# Editing a minibinder against a DUF2383 domain-containing protein

Target, a DUF2383 domain-containing protein from Halomonadaceae: MNRPVNDKNFDMVSTLYHASQGVQLSQQFSQDAKEKSDQDAQAFFDRVAQHYEDIADEARKLLKQTL

Starting binder: SLKRLKKRVKKLIKELKKVVKKIKKLVKNVKDPELIRKAKSHIANAEEFQKYYEEALNDENESAVEGIIELIEEHIANLEKLLKKIEENLKASQ

Backbone model:
């Protein structure tokens, strides 16, 4: 990944988009676990998805301070 | 619904670009050095964020795209405040 030298918001924005991808993947993994009747894995991936949503929400709040 | 949200993102990015263009045009006439510095900083920041906002068009998560819409709307509001300040400064210097 090429990182812009003068992009002061890159780390926070990168975190926001990675967390958004994490929500999407964790929701898919939860659905995969559900289709296999693996309730413990389903619950785990639901929790992981929630953690990624919380990260994304906090990153957005911090980014709003720089606008 | 995801399609509608991305259409909204495209519209907001256009609005952001229009406000930035107006600021760039008017700031050329500003004499206050601190207002010039502030405007240049906001222009650079808006141009950096345009790249980030355009990436929302590739995102499949509706909640994430809604979050980006909120960011763009806040950004436009702040740029409109700056534009108004520039307009007021220019009127005061007539």

All structures and outcomes here are computed predictions, not experimental measurements.

## Round 1: Y52R and H75N

On the binder's second helix, Tyr52 packs against target Val13 and hydrogen-bonds to Asp7 and Tyr17. On its third, His75 rests on target Leu67.

With both swaps, predicted binding falls below the starting design's. No reliable pose emerges, so contacts cannot explain the drop, and the pair is discarded.

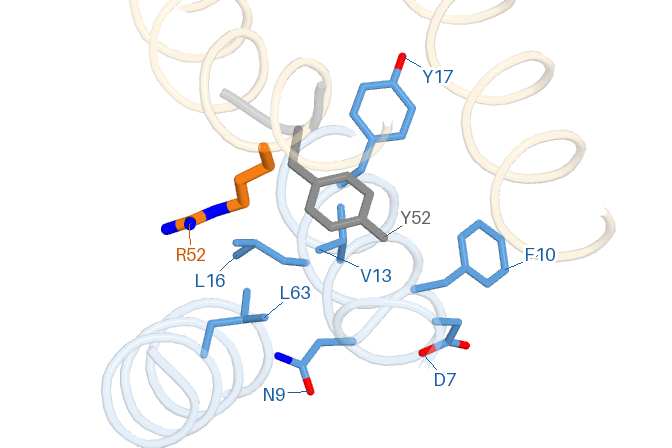
Y52R near target Asp7, Val13 and Tyr17, with the old side chain gray, the new one orange and target residues blue. Here and below, any dashes link polar atoms that lie close in one sampled model; a bond that most other predictions lack is treated as absent in the text.

## Round 2: R37E

Binder Arg37, on the second helix, has no lasting target contact.

In silico, R37E's affinity is on par with the starting design's. Glutamate makes no contact either, which probably explains why reversing the charge matters so little. Arg37 stays.

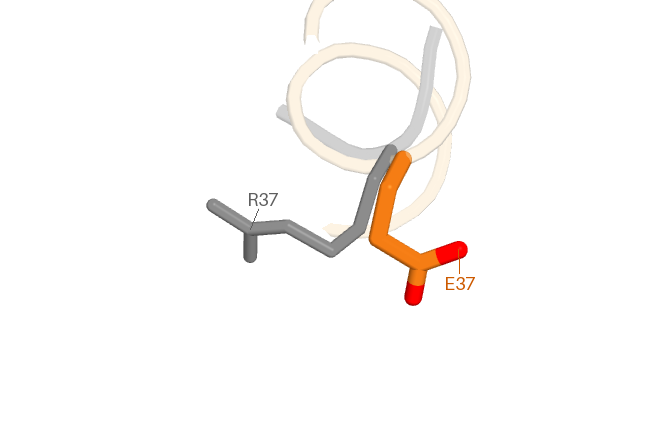
R37E, with no target residue close enough to draw.

## Round 3: H75N

Binder His75, lying against target Leu67, is now swapped alone.

In silico, H75N should raise affinity, and it is kept. Asn75 still touches Leu67, while binder Asp59 and Ala64 gain target Tyr17, and binder Asn61 hydrogen-bonds to Gln24. The smaller side chain may let the binder settle closer. This also implicates Y52R in round 1.

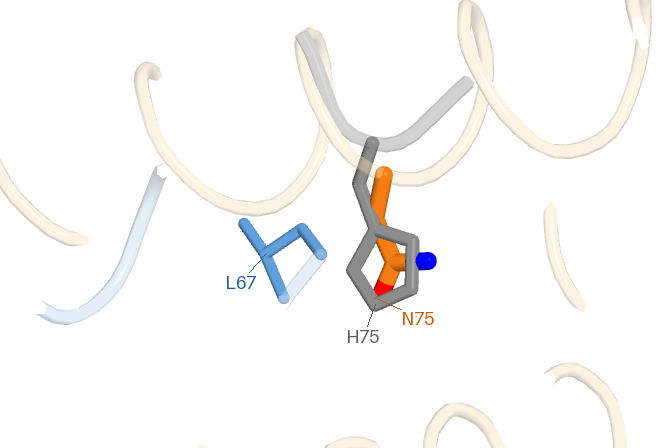
H75N beside target Leu67.

## Round 4: E48R, E70D and N75F

Binder Glu48, on the second helix, hydrogen-bonds to target Lys8 and Asn9, close to the like-charged Asp7. On the third, Glu70 forms salt bridges with target Arg60 and Lys64, and Asn75 touches Leu67.

Against the best design so far, this trio loses heavily on predicted binding and is dropped. There is no trustworthy pose, and no single swap can be blamed.

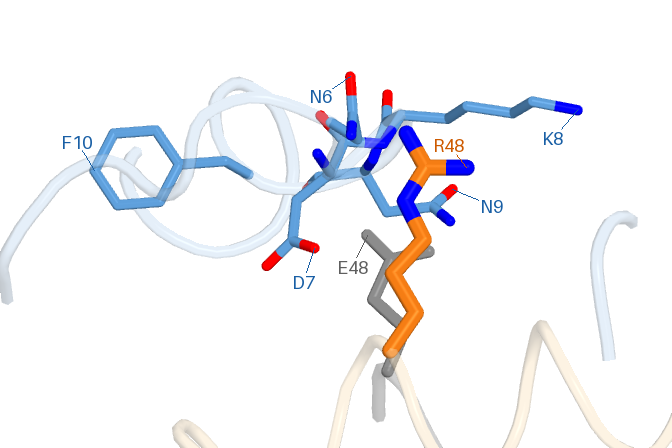
E48R near target Asp7, Lys8 and Asn9, with the variant laid onto the earlier design's pose.

## Round 5: F49M and D59S

Binder Phe49, on the second helix, packs against target Asn9, Leu63 and Leu67. Asp59, in the following loop, touches target Tyr17.

We'd expect stronger binding from this variant, so both swaps carry forward. Met49 trades target Leu63 for Val13, and Ser59 has no lasting contact. Flexible methionine may fit between the target's helices better, or removing a charge beside Tyr17 may help.

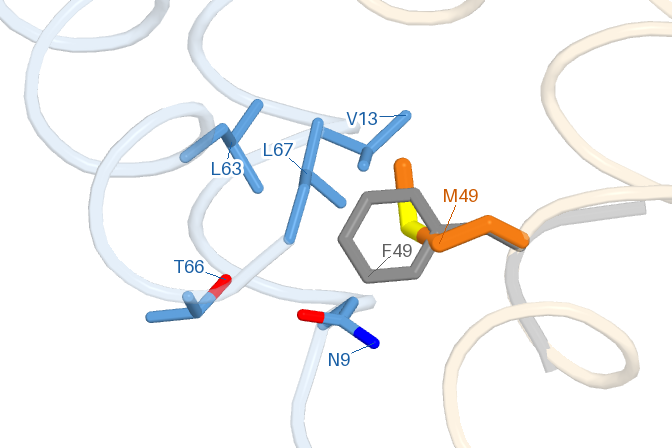
F49M among target Asn9, Val13, Leu63 and Leu67.

## Round 6: E55G, S63L and A64F

Binder Glu55, on the second helix, and Ala64, on the third, both touch target Tyr17. Neighboring binder Ser63 makes no steady contact.

This variant is predicted to bind more strongly, and it becomes the best design so far. Gly55 lets go of the target, but Leu63 covers target Ser20 and Val23, and Phe64 lies against Leu16 and Tyr17. Burying more nonpolar surface plausibly helps, though the swaps share the credit.

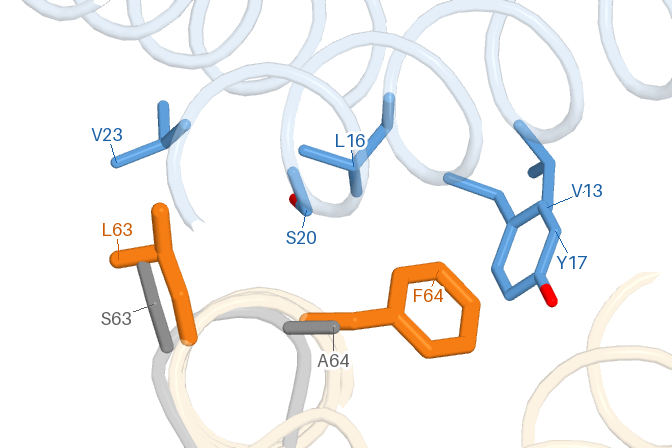
A64F and S63L facing target Leu16, Tyr17, Ser20 and Val23.

## Round 7: L63A and F64L

Binder Leu63 covers target Ser20 and Val23, and binder Phe64 covers Leu16 and Tyr17.

With these swaps, predicted binding goes down, and neither is kept. Leu64 preserves the ring's partners and adds Ser20, whereas Ala63 loses its hold. That suggests alanine is too short here, although the missing aromatic ring could also matter.

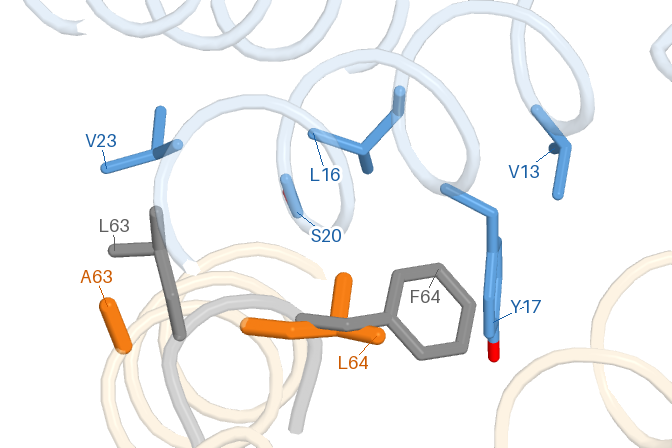
F64L and L63A opposite target Leu16, Tyr17, Ser20 and Val23.

## Round 8: E48M, Y52W and E70S

Binder Glu48 now rests on target Pro4, Asn6 and Asn9, and Tyr52 on Asn9, Phe10 and Val13. Binder Glu70 pairs with target Arg60 and Lys64.

In silico, affinity declines, and the trio is set aside. Met48 touches Asp7, which also hydrogen-bonds to Trp52, but both leave Asn9. Ser70 offers only a hydrogen bond to Lys64. Losing the salt bridges or the Asn9 packing could be responsible.

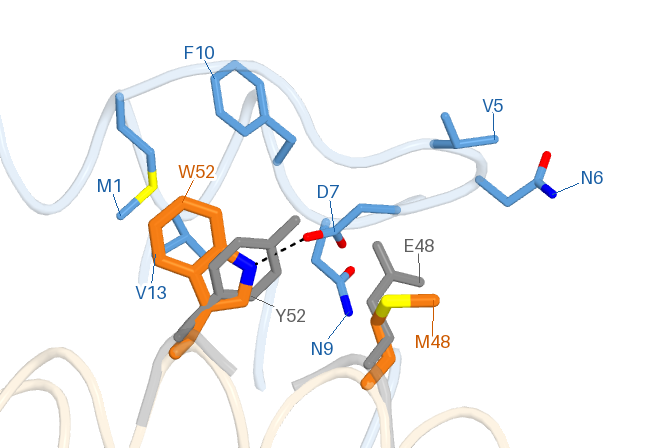
Y52W and E48M near target Asp7, Asn9, Phe10 and Val13.

## Round 9: N78Y

Binder Asn78, on the third helix, sits against the target's last residue, Leu67.

In silico, N78Y should lower affinity, so Asn78 stays. Tyrosine only grazes Leu67, and binder Met49 and Leu71 lose it too. The bulky ring seems to disturb packing around the target's tail.

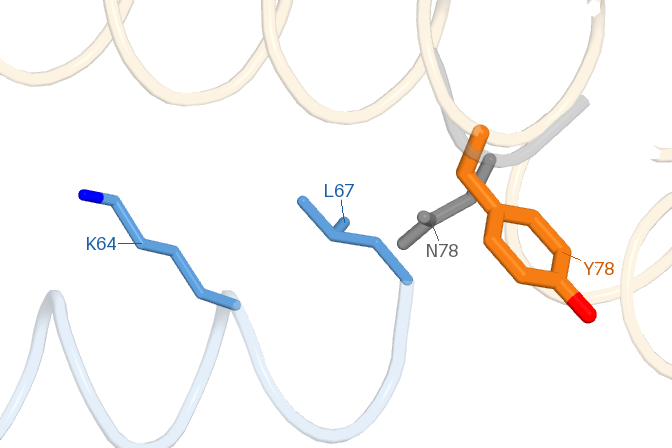
N78Y near target Lys64 and Leu67.

## Round 10: L63V

Binder Leu63 lies over target Ser20 and Val23.

Against the best design so far, L63V roughly ties on computed binding and is not adopted. Valine reaches both residues, so it appears large enough, even though binder Asn61 loses hydrogen bonds to Ser20 and Gln24.

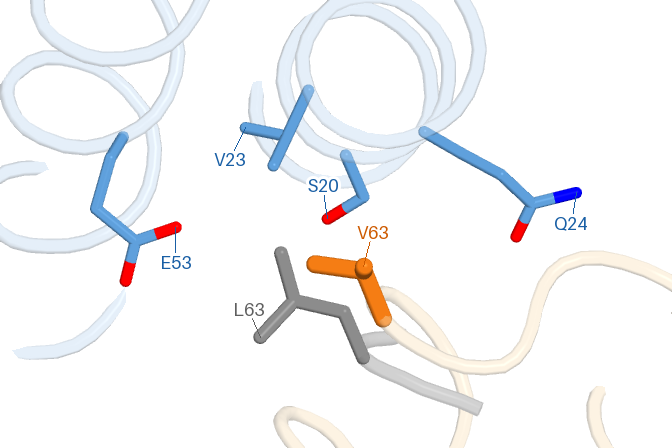
L63V beside target Ser20 and Val23.

## Round 11: L63I

The same binder leucine, on target Ser20 and Val23, becomes its isomer.

We'd expect binding on par with the best design so far, and leucine remains. Ile63 keeps both partners, suggesting that this patch needs nonpolar cover more than an exact shape.

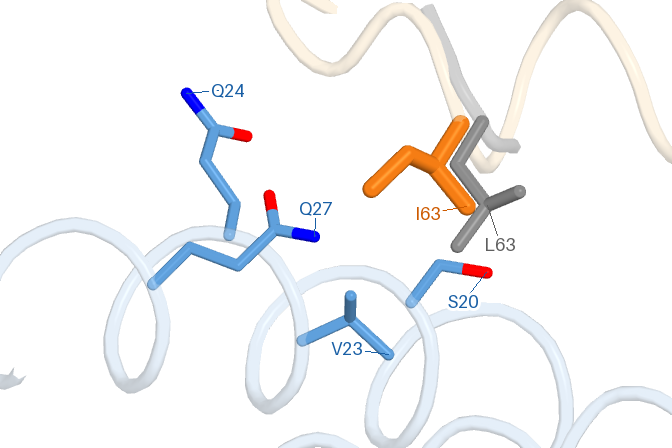
L63I beside target Ser20 and Val23.

## Round 12: E48D and L63I

Binder Glu48, against target Pro4, Asn6 and Asn9, is shortened, while binder Leu63, on Ser20 and Val23, again becomes isoleucine.

The variant is predicted to bind about as well, and it is not carried forward. Ile63 packs as before. Asp48 hydrogen-bonds to Asn9, which may offset lying near the negative Asp7.

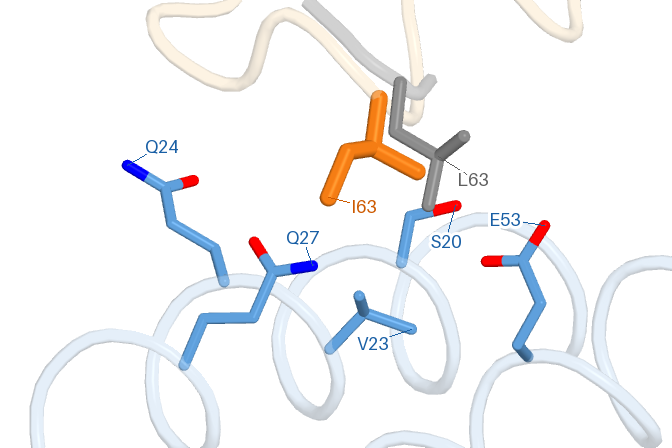
L63I near target Ser20, Val23 and Gln24.

## Round 13: E48F and Y52W

Binder Glu48 touches target Pro4, Asn6 and Asn9, and binder Tyr52 touches Asn9, Phe10 and Val13.

With both swaps, predicted binding drops sharply, and they are discarded. Phe48 packs on Asn9 and Phe10, and Trp52 on Phe10, Val13 and Ser14. These contacts do not explain so large a loss, though two big rings may crowd this partly polar region.

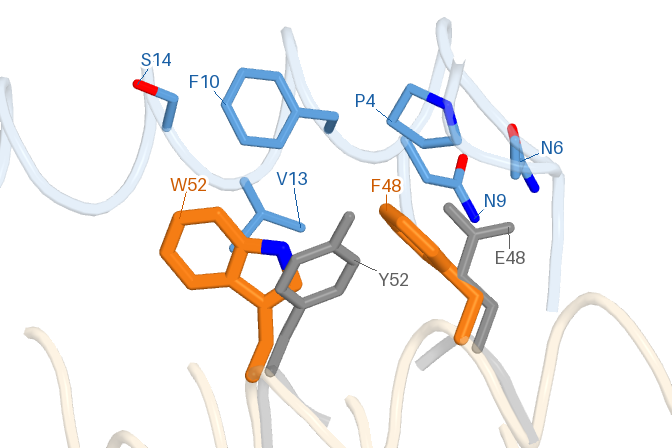
Y52W and E48F near target Asn9, Phe10, Val13 and Ser14.

## Round 14: H42S

Binder His42, on the second helix, only brushes target Leu67.

In silico, H42S's affinity is about level with the best design so far, so histidine stays. Serine has no lasting contact, and the original one probably contributed little.

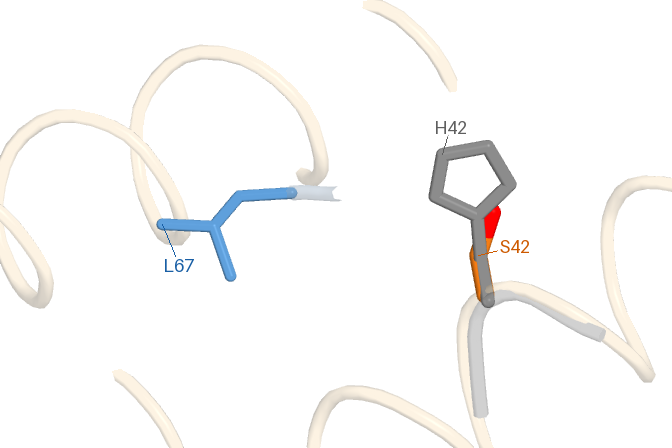
H42S near target Leu67.

## Round 15: S59V and G67I

Binder Ser59, in the loop, just grazes target Tyr17. Binder Gly67, on the third helix, scarcely reaches target Arg60.

In silico, the pair should raise affinity, and both are kept. Val59 packs on Tyr17, and Ile67 on Leu16 and Arg60. Binder Phe64 also gains Ser20. Both swaps plausibly fill gaps, and replacing glycine may steady the helix, but their effects cannot be separated.

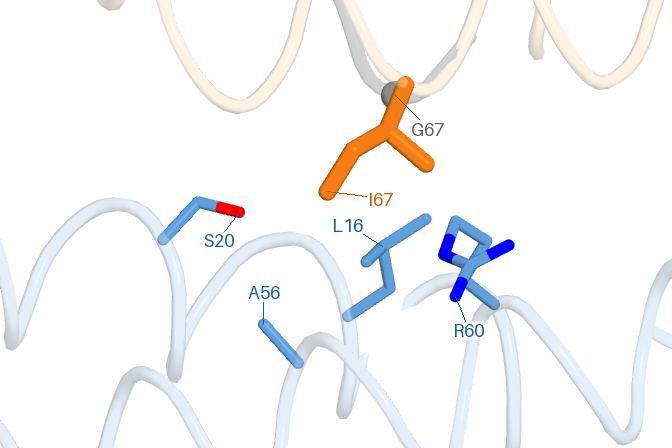
G67I among target Leu16, Ser20, Ala56 and Arg60.

## Round 16: F64R, E70Q and L71V

On the binder's third helix, Phe64 covers target Leu16, Tyr17 and Ser20, and Glu70 pairs with Arg60 and Lys64. Binder Leu71 packs on target Leu63, Lys64 and Leu67.

Against the best design so far, the trio is predicted to lose by a wide margin and is dropped. No dependable pose shows why. Chemically, it puts charge on a nonpolar patch, neutralizes a salt-bridge partner and shortens a packing residue.

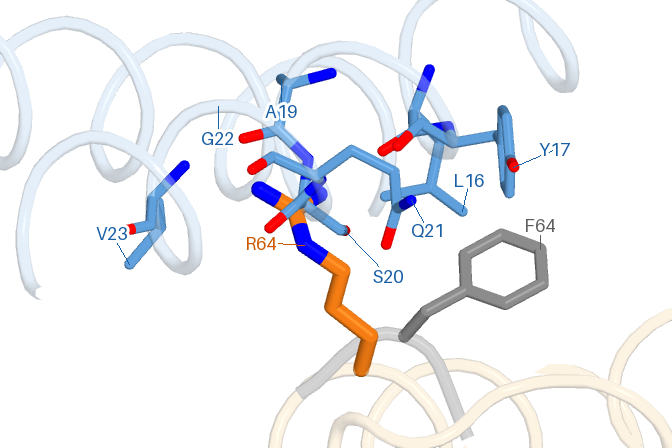
F64R near target Leu16, Tyr17 and Ser20, with the variant laid onto the earlier design's pose.

## What this target wants from a binder

The best design comes from round 15 and carries F49M, E55G, D59V, S63L, A64F, G67I and H75N. It has a confidently modelled interface and is predicted to bind far better than the start.

Final binder: SLKRLKKRVKKLIKELKKVVKKIKKLVKNVKDPELIRKAKSHIANAEEMQKYYEGALNVENELFVEIIIELIEENIANLEKLLKKIEENLKASQ

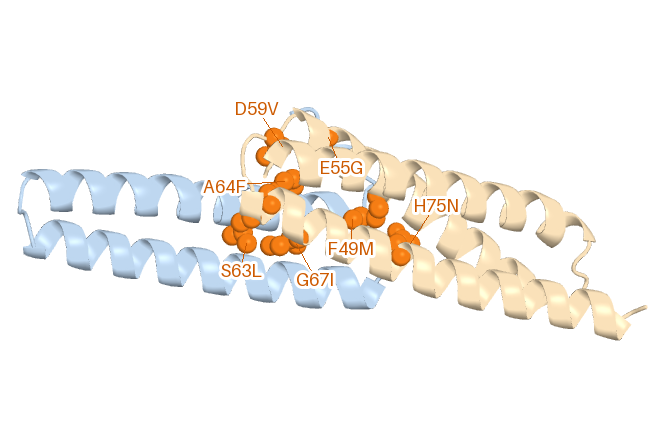
The final complex, with the target pale blue, the binder pale orange and side chains that differ from the start as orange spheres.

The predictions favor nonpolar cover along the target's helices. Binder Met49 and Tyr52 meet target Val13, Val59 and Phe64 meet Tyr17, Ile67 meets Leu16, and Leu71 meets target Leu63 and Leu67. At binder position 63, leucine, isoleucine and valine serve about equally over target Ser20 and Val23.

Around that core, they favor polar binder residues: an acid at 48 to hydrogen-bond with target Asn9, glutamate at 70 for target Arg60 and Lys64, and compact asparagines at 75 and 78 beside target Leu67.

They argue against tyrosine at binder position 78. With less certainty, since these swaps came in groups, they also disfavor replacing Tyr52 or Glu70, arginine or large nonpolar residues at 48, alanine at 63, arginine at 64 and phenylalanine at 75.